# Fitting a nanobody to an aldolase surface

The surface we are looking at pairs a largely hydrophobic helix face with neighbouring loops that carry a histidine and an arginine. It belongs to a Bacteroidota bifunctional 4-hydroxy-2-oxoglutarate aldolase/2-dehydro-3-deoxy-phosphogluconate aldolase, and our binder is a nanobody. Every structure and outcome here is computed, and none is confirmed by experiment.

Here is the target: MLQQKNMDKPNKILDLIMDQGLVPLFYHDDAELCAGITTALYDGGVRILEFTNRGASALANFKKLRQLVDTKLPGMQLGIGTIKTARDAEAFIEAGADFIVCPIVHAGIAEVALKANVLWVPGCLTATEIAQAEAAGAKLVKIFPGSLVGPSYITAVKDIFPDHNINFSLL

And here is the starting nanobody: QVQLQESGGGLVQAGGSLRLSCAASGNTFELNMMGWYRQAPGKEREFVAAIFVIGIAYYADSVKGRFTISRDNAKNTVYLQMNSLKPEDTAVYYCASGDLKYWGQGTQVTVSS

The predicted pose of the binder on its target:
């Protein structure tokens, strides 16, 4: 029963991303500020948040945010972005990341995330990268960097790759 | 690359008001959250306010109720309306991206008693 409930977790997070439409993201080295910002987002109706791995305090502050969410912010899904190595993916998954976002397609990261039943969102630009991400089990790719292409590129990629099992985001 | 440029600083009497602007240019797609920080002489830089692209804002306790952060997403511009200014608000005000990757050069606000 518990395993069946957990098998749907990546799909539930994917649905929440699609329902929310945007995933707020930030980083700060001040843990108290991180807690205040996260609480303000929750009070405003946000239920999916991407913290980012952008400084030496990232893991420590993520752990504090994990505790805040678990104790005070029910239903908030807390993910981590800027994950570039399998080692970092493991560390943040152990810290309780609900999903991970990567600027790259990396098979080692994919394996770690999928084994842990954690939604893996790789960044892709080209059709080859998208195909590699799908083959590695991605359910959602982030078109990255989005500043180079824009929404019309999403339409073009969908036309070239009519894949019902993978979704695209600029966000 | 993102460039941030603050404007609107100046000298004002206590109790007065100022409105700061922060214009963002370049690869502004990365600007999910924007914030204001300030640094008084001899003090560490401190958080003032932040606003997300979705309109949710957060304020330091010292400015809550007096300052209002807002943004115009079409213009890639964030504003800080500062009312009921106190001499303690005297500082260089900096605009920053939410991940602290990009910072402006700062604009001086001086509140005379």
């Amino acid at each position: 029963m518990l395993q069946q409930k957990n098998m749907d977790k990546p799909n539930k997070i994917l649905d929440l991303i699609m329902d929310q439409g945007l995933v707020p993201l930030f980083y700060h080295d001040d843990a108290e500020l991180c807690a205040g910002i996260t609480t303000a987002l929750y009070d405003g109706g946000v239920r999916i948040l991407e913290f980012t791995n952008r400084g030496a305090s990232a893991l420590a502050n993520f752990k504090k945010l994990r505790q805040l969410v678990d104790t005070k912010l029910p239903g908030m899904q807390l993910g981590i972005g800027t994950i570039k190595t399998a080692r970092d993916a493991e560390a943040f998954i152990e810290a309780g990341a609900d999903f991970i976002v990567c600027p790259i397609v990396h098979a080692g990261i994919a394996e770690v995330a999928l084994k842990a039943n954690v939604l893996w969102v790789p960044g892709c630009l080209t059709a080859t990268e998208i195909a590699q991400a799908e083959a590695a089990g991605a359910k959602l790719v982030k078109i990255f960097p989005g500043s180079l292409v824009g929404p019309s590129y999403i339409t073009a990629v969908k036309d070239i790759f009519p894949d019902h099992n993978i979704n695209f985001s600029l966000l | 690359q993102v460039q941030l440029q603050e404007s609107g600083g100046g000298l004002v009497q206590a109790g007065g008001s100022l409105r700061l602007s922060c214009a963002a240019s370049g690869n502004t797609f990365e600007l999910n959250m924007m914030g204001w920080y300030r640094q008084a002489p001899g003090k560490e830089r401190e958080f003032v306010a932040a606003i997300f692209v979705i309109g949710i804002a957060y304020y330091a306790d010292s400015v809550k109720g007096r300052f209002t952060i807002s943004r115009d997403n079409a213009k890639n511009t964030v504003y800080l309306q500062m009312n009921s200014l106190k001499p303690e608000d005297t500082a260089v005000y900096y605009c920053a991206s939410g991940d602290l990757k990009y910072w402006g050069q700062g604009t001086q606000v001086t509140v005379s008693s």

Numbering is sequential along each chain, with no antibody scheme. The binder's CDR2 covers the target helix around I37, CDR1 reaches target F26 and S147, and CDR3 lies by target H28 and R54. Each step mutates the parent sequence, meaning the best design so far, and is compared with it.

## D99F

We begin in CDR3 with D99F, and predicted binding is sharply reduced. The aspartate forms a salt bridge with target R54, while the variant finds no reliable placement. Phenylalanine cannot pair with that charge, which may explain the loss. We keep the parent sequence.

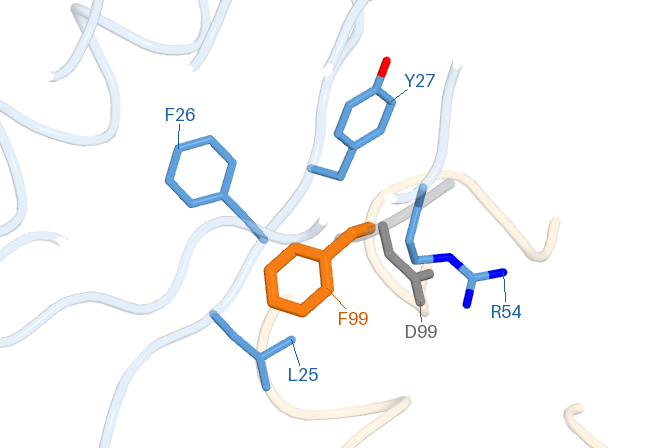
D99F, laid onto the parent's pose near target Y27 and R54, with the old side chain gray, the new one orange and target residues blue. Dashes in these pictures mark polar contacts in a single prediction; the discussion ignores those that don't recur across predictions.

## A57T/K101E

A57T/K101E outperforms in silico and becomes the parent sequence. Binder position 57 only grazes target A40, before and after. In CDR3, however, a lysine uncomfortably close to target R54 gives way to a glutamate that forms a salt bridge with it. That reversal is the likelier cause, though the mutations are not tested separately.

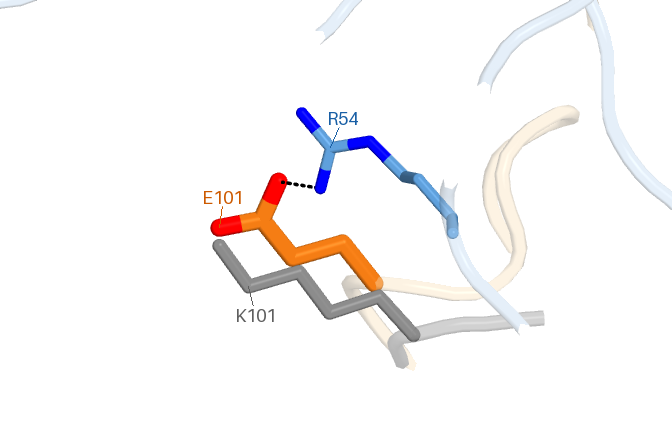
K101E beside target R54.

## M33P

With M33P in CDR1, predicted binding is essentially unchanged. Methionine rests against target F26, whereas proline only brushes L25 and F26, and binder N32 loses a hydrogen bond to the target's L25 backbone. These contacts seem dispensable, but the parent sequence stays.

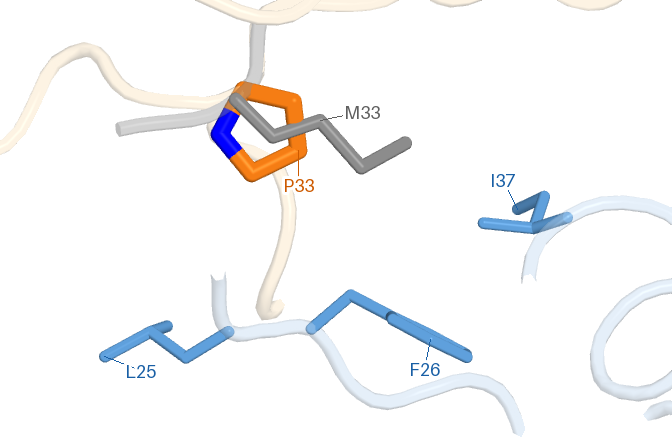
M33P near target L25, F26 and I37.

## F52Y/G98W

F52Y/G98W underperforms badly in silico and is dropped. In CDR2, tyrosine keeps phenylalanine's contacts with target P24 and L41 but loses I37. In CDR3, tryptophan lies against target L25 and R54, giving up glycine's backbone hydrogen bond with target Y27. Either a hydroxyl in a greasy site or the added bulk could be responsible.

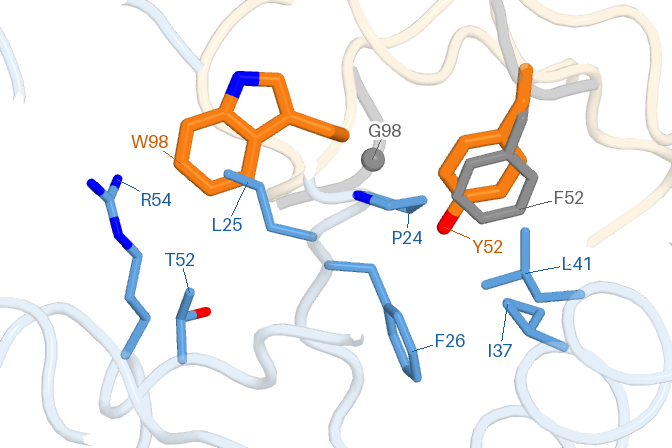
F52Y and G98W among target P24, L25, I37, L41 and R54.

## F52T/Y58R/L100P

For F52T/Y58R/L100P, predicted binding falls steeply, and we leave it behind. No dependable pose emerges. The parent's F52 and Y58 together cover target P24, L33, G36, I37, A40 and L41, while its L100 only skims target Y27 and H28. Removing both rings plausibly strips the hydrophobic core, although proline could also distort CDR3.

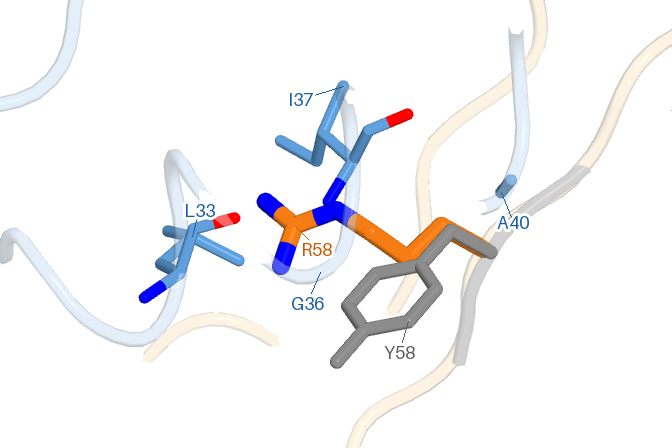
Y58R, laid onto the parent's pose by target L33, G36, I37 and A40.

## V53I/I56L

Two conservative CDR2 mutations, V53I/I56L, reduce predicted binding and are not kept. Binder position 53 touches target L22 either way. At 56, leucine retains target L41 and G44 but loses A40. Perhaps a side chain branched near the backbone fits this helix better, though we cannot separate the two effects.

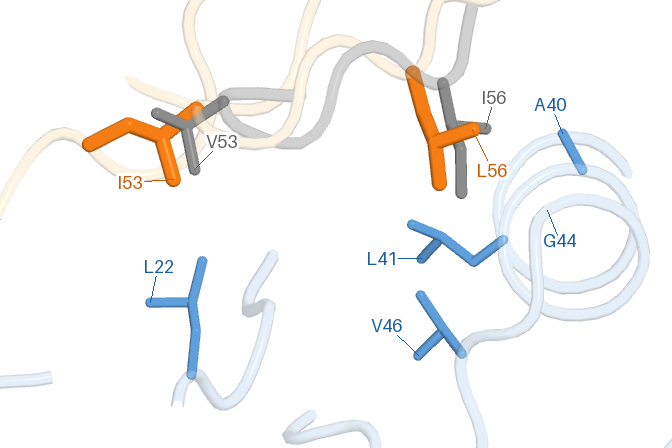
V53I and I56L near target L22, A40, L41 and G44.

## G98R

G98R performs about as well as the parent sequence in silico and does not replace it. Arginine puts a positive charge near target R54, and the backbone hydrogen bond to target Y27 goes. Meanwhile, binder D99 bonds to that backbone, binder Y37 bonds to target H28, and binder F52 reaches target F26. These gains may offset the repulsion.

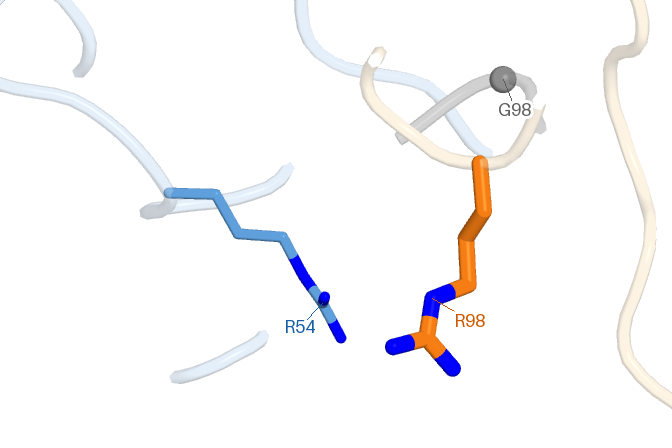
G98R beside target R54.

## Y58L

Y58L, in CDR2, reduces predicted binding severely, so tyrosine stays. Its ring spans target L33, G36, I37 and A40, while leucine reaches only G36 and I37. Here we have a single mutation, and it suggests that being hydrophobic is insufficient. The tiny glycine and alanine leave a shallow surface that a broad ring can cover.

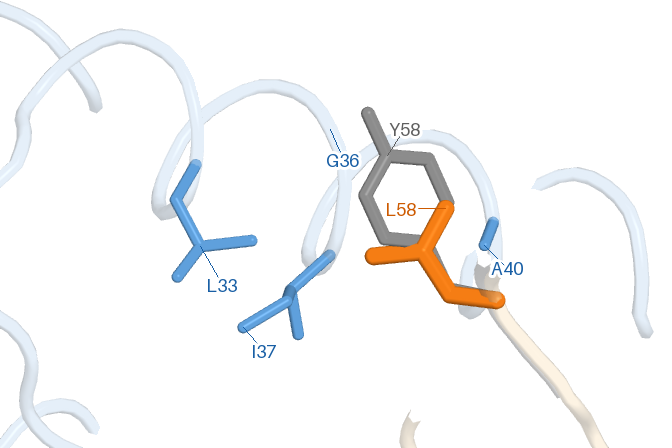
Y58L against target L33, G36, I37 and A40.

## M33Q/Y58V

M33Q/Y58V underperforms by a wide margin in silico and is discarded. Glutamine hardly meets target L25 and F26, and valine keeps only target A40 from the tyrosine's footprint. Since binder position 33 tolerates proline and 58 does not tolerate leucine, the missing ring is our main suspect.

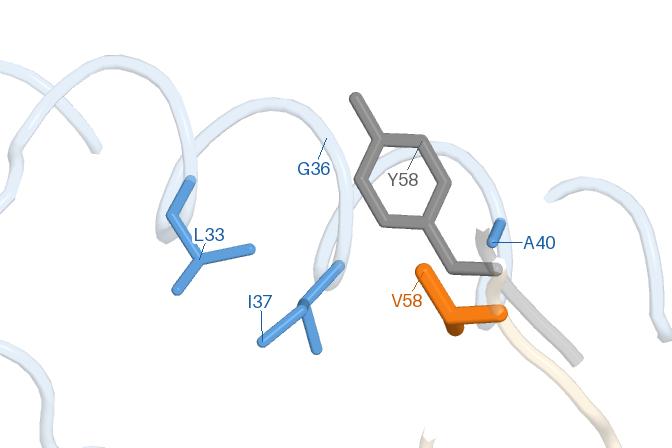
Y58V against target L33, G36, I37 and A40.

## M33P/I56V/G98L

Predicted binding is improved with M33P/I56V/G98L, our new parent sequence. Proline shifts from target F26 to L25, and valine holds target A40 and L41 while releasing G44. Leucine adds packing against target F26 and preserves the backbone hydrogen bond with Y27. Binder F52 also gains target F26. Better burial of that ring is a reasonable explanation, but we cannot credit any one mutation.

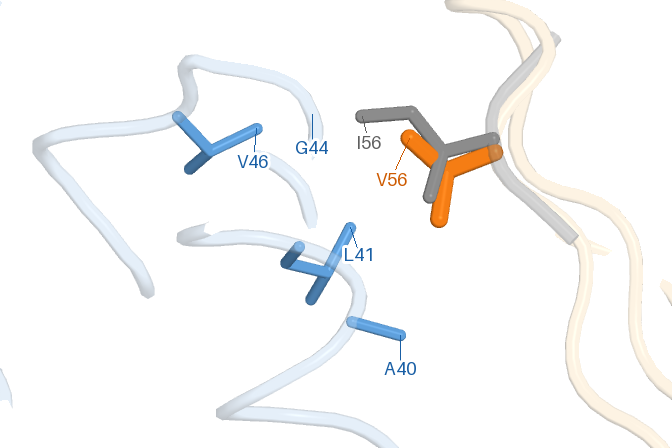
I56V near target A40, L41 and G44.

## F52S/V56Y

F52S/V56Y brings a large drop in predicted binding and is set aside. The parent's F52 touches target P24, F26, I37 and L41, and its V56 touches A40 and L41. The variant has no trustworthy pose. Serine probably leaves a hollow, and tyrosine may crowd the helix.

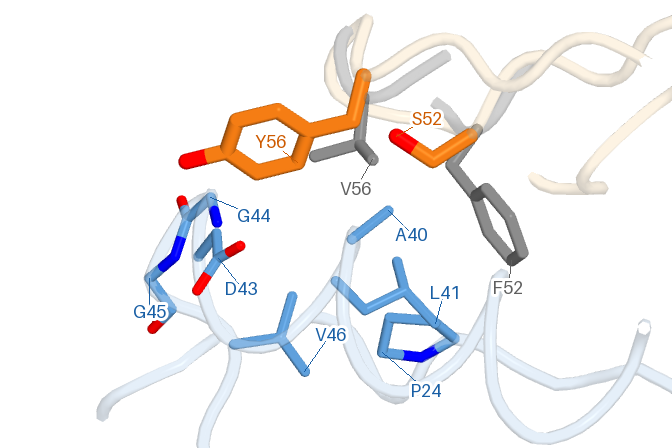
F52S and V56Y, laid onto the parent's pose near target P24, A40 and L41.

## Y58W/D99W

Y58W/D99W falls far short of the parent sequence in silico, and we move on without it. Again, the binder cannot be placed with confidence. The mutations replace the tyrosine on the target helix and the aspartate paired with target R54. An aromatic at binder position 99 is already costly alone, so we learn little about tryptophan at 58.

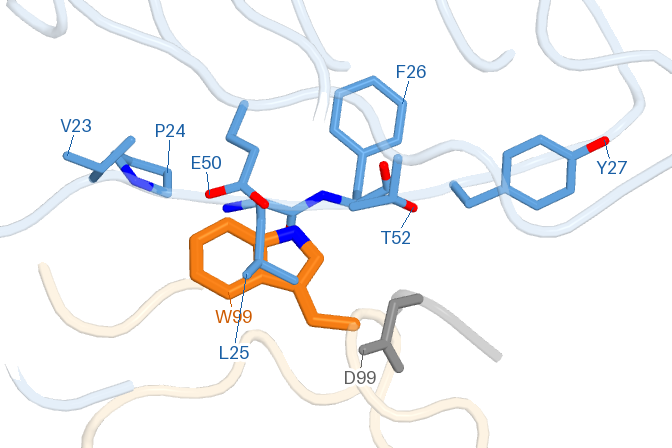
D99W, laid onto the parent's pose near target L25, F26 and Y27.

## F52K/V53P

With F52K/V53P, predicted binding is greatly reduced, and the parent sequence stands. There is no credible pose to inspect. Lysine would bring a charge into the hydrophobic site around target F26 and I37, and proline, replacing a valine that touches target L22, might bend CDR2 out of shape.

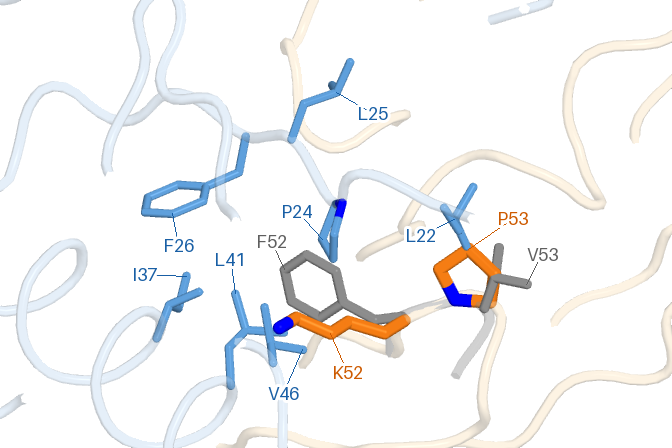
F52K and V53P, laid onto the parent's pose near target L22, F26, I37 and L41.

## T28I/Y58F/E101A

T28I/Y58F/E101A underperforms in silico and is not carried forward. Isoleucine loses CDR1 threonine's contact with target S147, and alanine removes the glutamate's salt bridge with target R54. Phenylalanine keeps the tyrosine's contacts with target L33, G36 and I37. That points toward the other two mutations, without clearing Y58F.

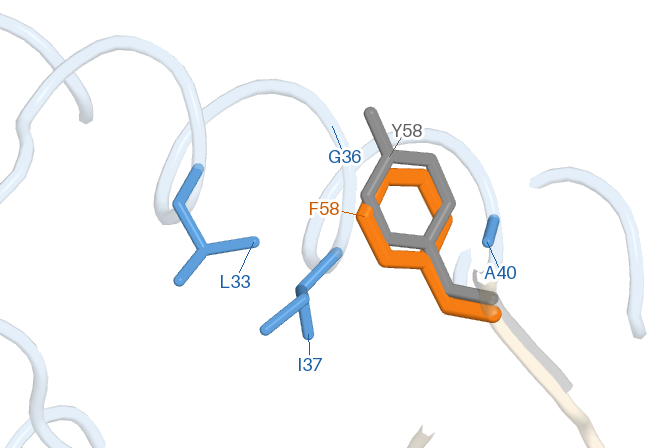
Y58F against target L33, G36, I37 and A40.

## L100E

L100E, in CDR3, improves predicted binding and becomes the parent sequence. Leucine leans on target Y27 and H28, while glutamate both contacts H28 and hydrogen bonds to it. The pose shifts too, with binder F29 gaining target G146 and S147 as other CDR1 contacts fall away. A polar partner seems to suit the histidine, though the repositioning may contribute.

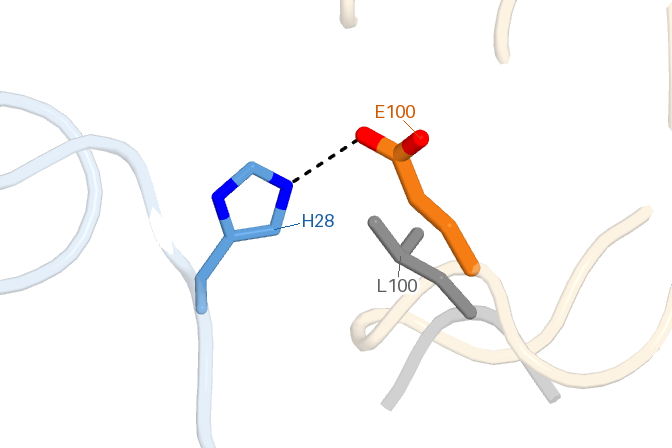
L100E beside target H28, with the old binder laid onto the new pose.

## F29T/V56I/L98Q

F29T/V56I/L98Q underperforms heavily in silico and is dropped. Threonine loses phenylalanine's hold on target G146 and only grazes S147. Glutamine gives up leucine's packing, now against target F26, H28 and I37. Isoleucine regains target G44 and is familiar from earlier parents, so the two polar replacements look more responsible.

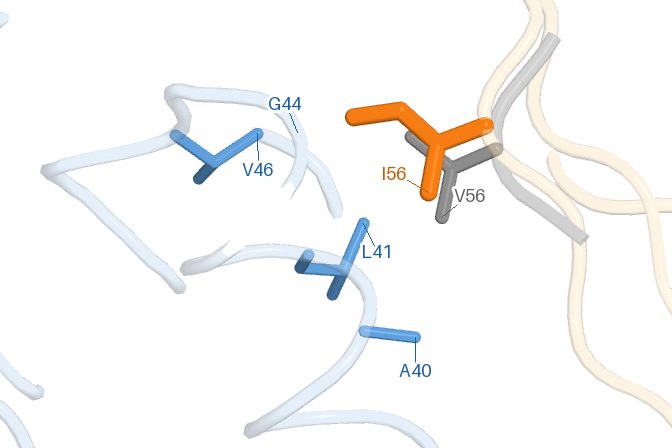
V56I near target A40, L41 and G44.

## What this target wants

The best design carries M33P, I56V, A57T, G98L, L100E and K101E. It far outperforms the start in silico, with a confidently predicted interface.

Its sequence is: QVQLQESGGGLVQAGGSLRLSCAASGNTFELNPMGWYRQAPGKEREFVAAIFVIGVTYYADSVKGRFTISRDNAKNTVYLQMNSLKPEDTAVYYCASLDEEYWGQGTQVTVSS

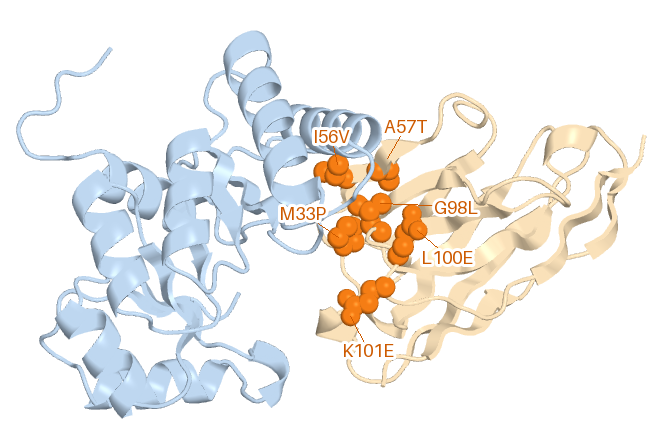
The whole final complex, with the target pale blue, the binder pale orange and side chains that differ from the start as orange spheres.

The predictions favor two aromatic anchors in CDR2: F52 among target P24, F26, I37 and L41, and Y58 across target L33, G36, I37 and A40. The evidence for 58 is more direct, since 52 is never mutated alone. Around them, the favored binder has a compact branched residue at 56, leucine at 98 against target F26, and F29 over target G146 and S147.

At the polar edge, the predictions favor acids in CDR3. E100 bonds to target H28, as does the binder's framework Y37. D99 and E101 pair with target R54 in earlier poses, although neither is among the final design's main contacts.

The changes to avoid, by these predictions, are a smaller aliphatic residue at binder position 58 and an aromatic at 99. With less certainty, we can add polar or charged replacements at 52, and polar replacements at 29 and 98 together.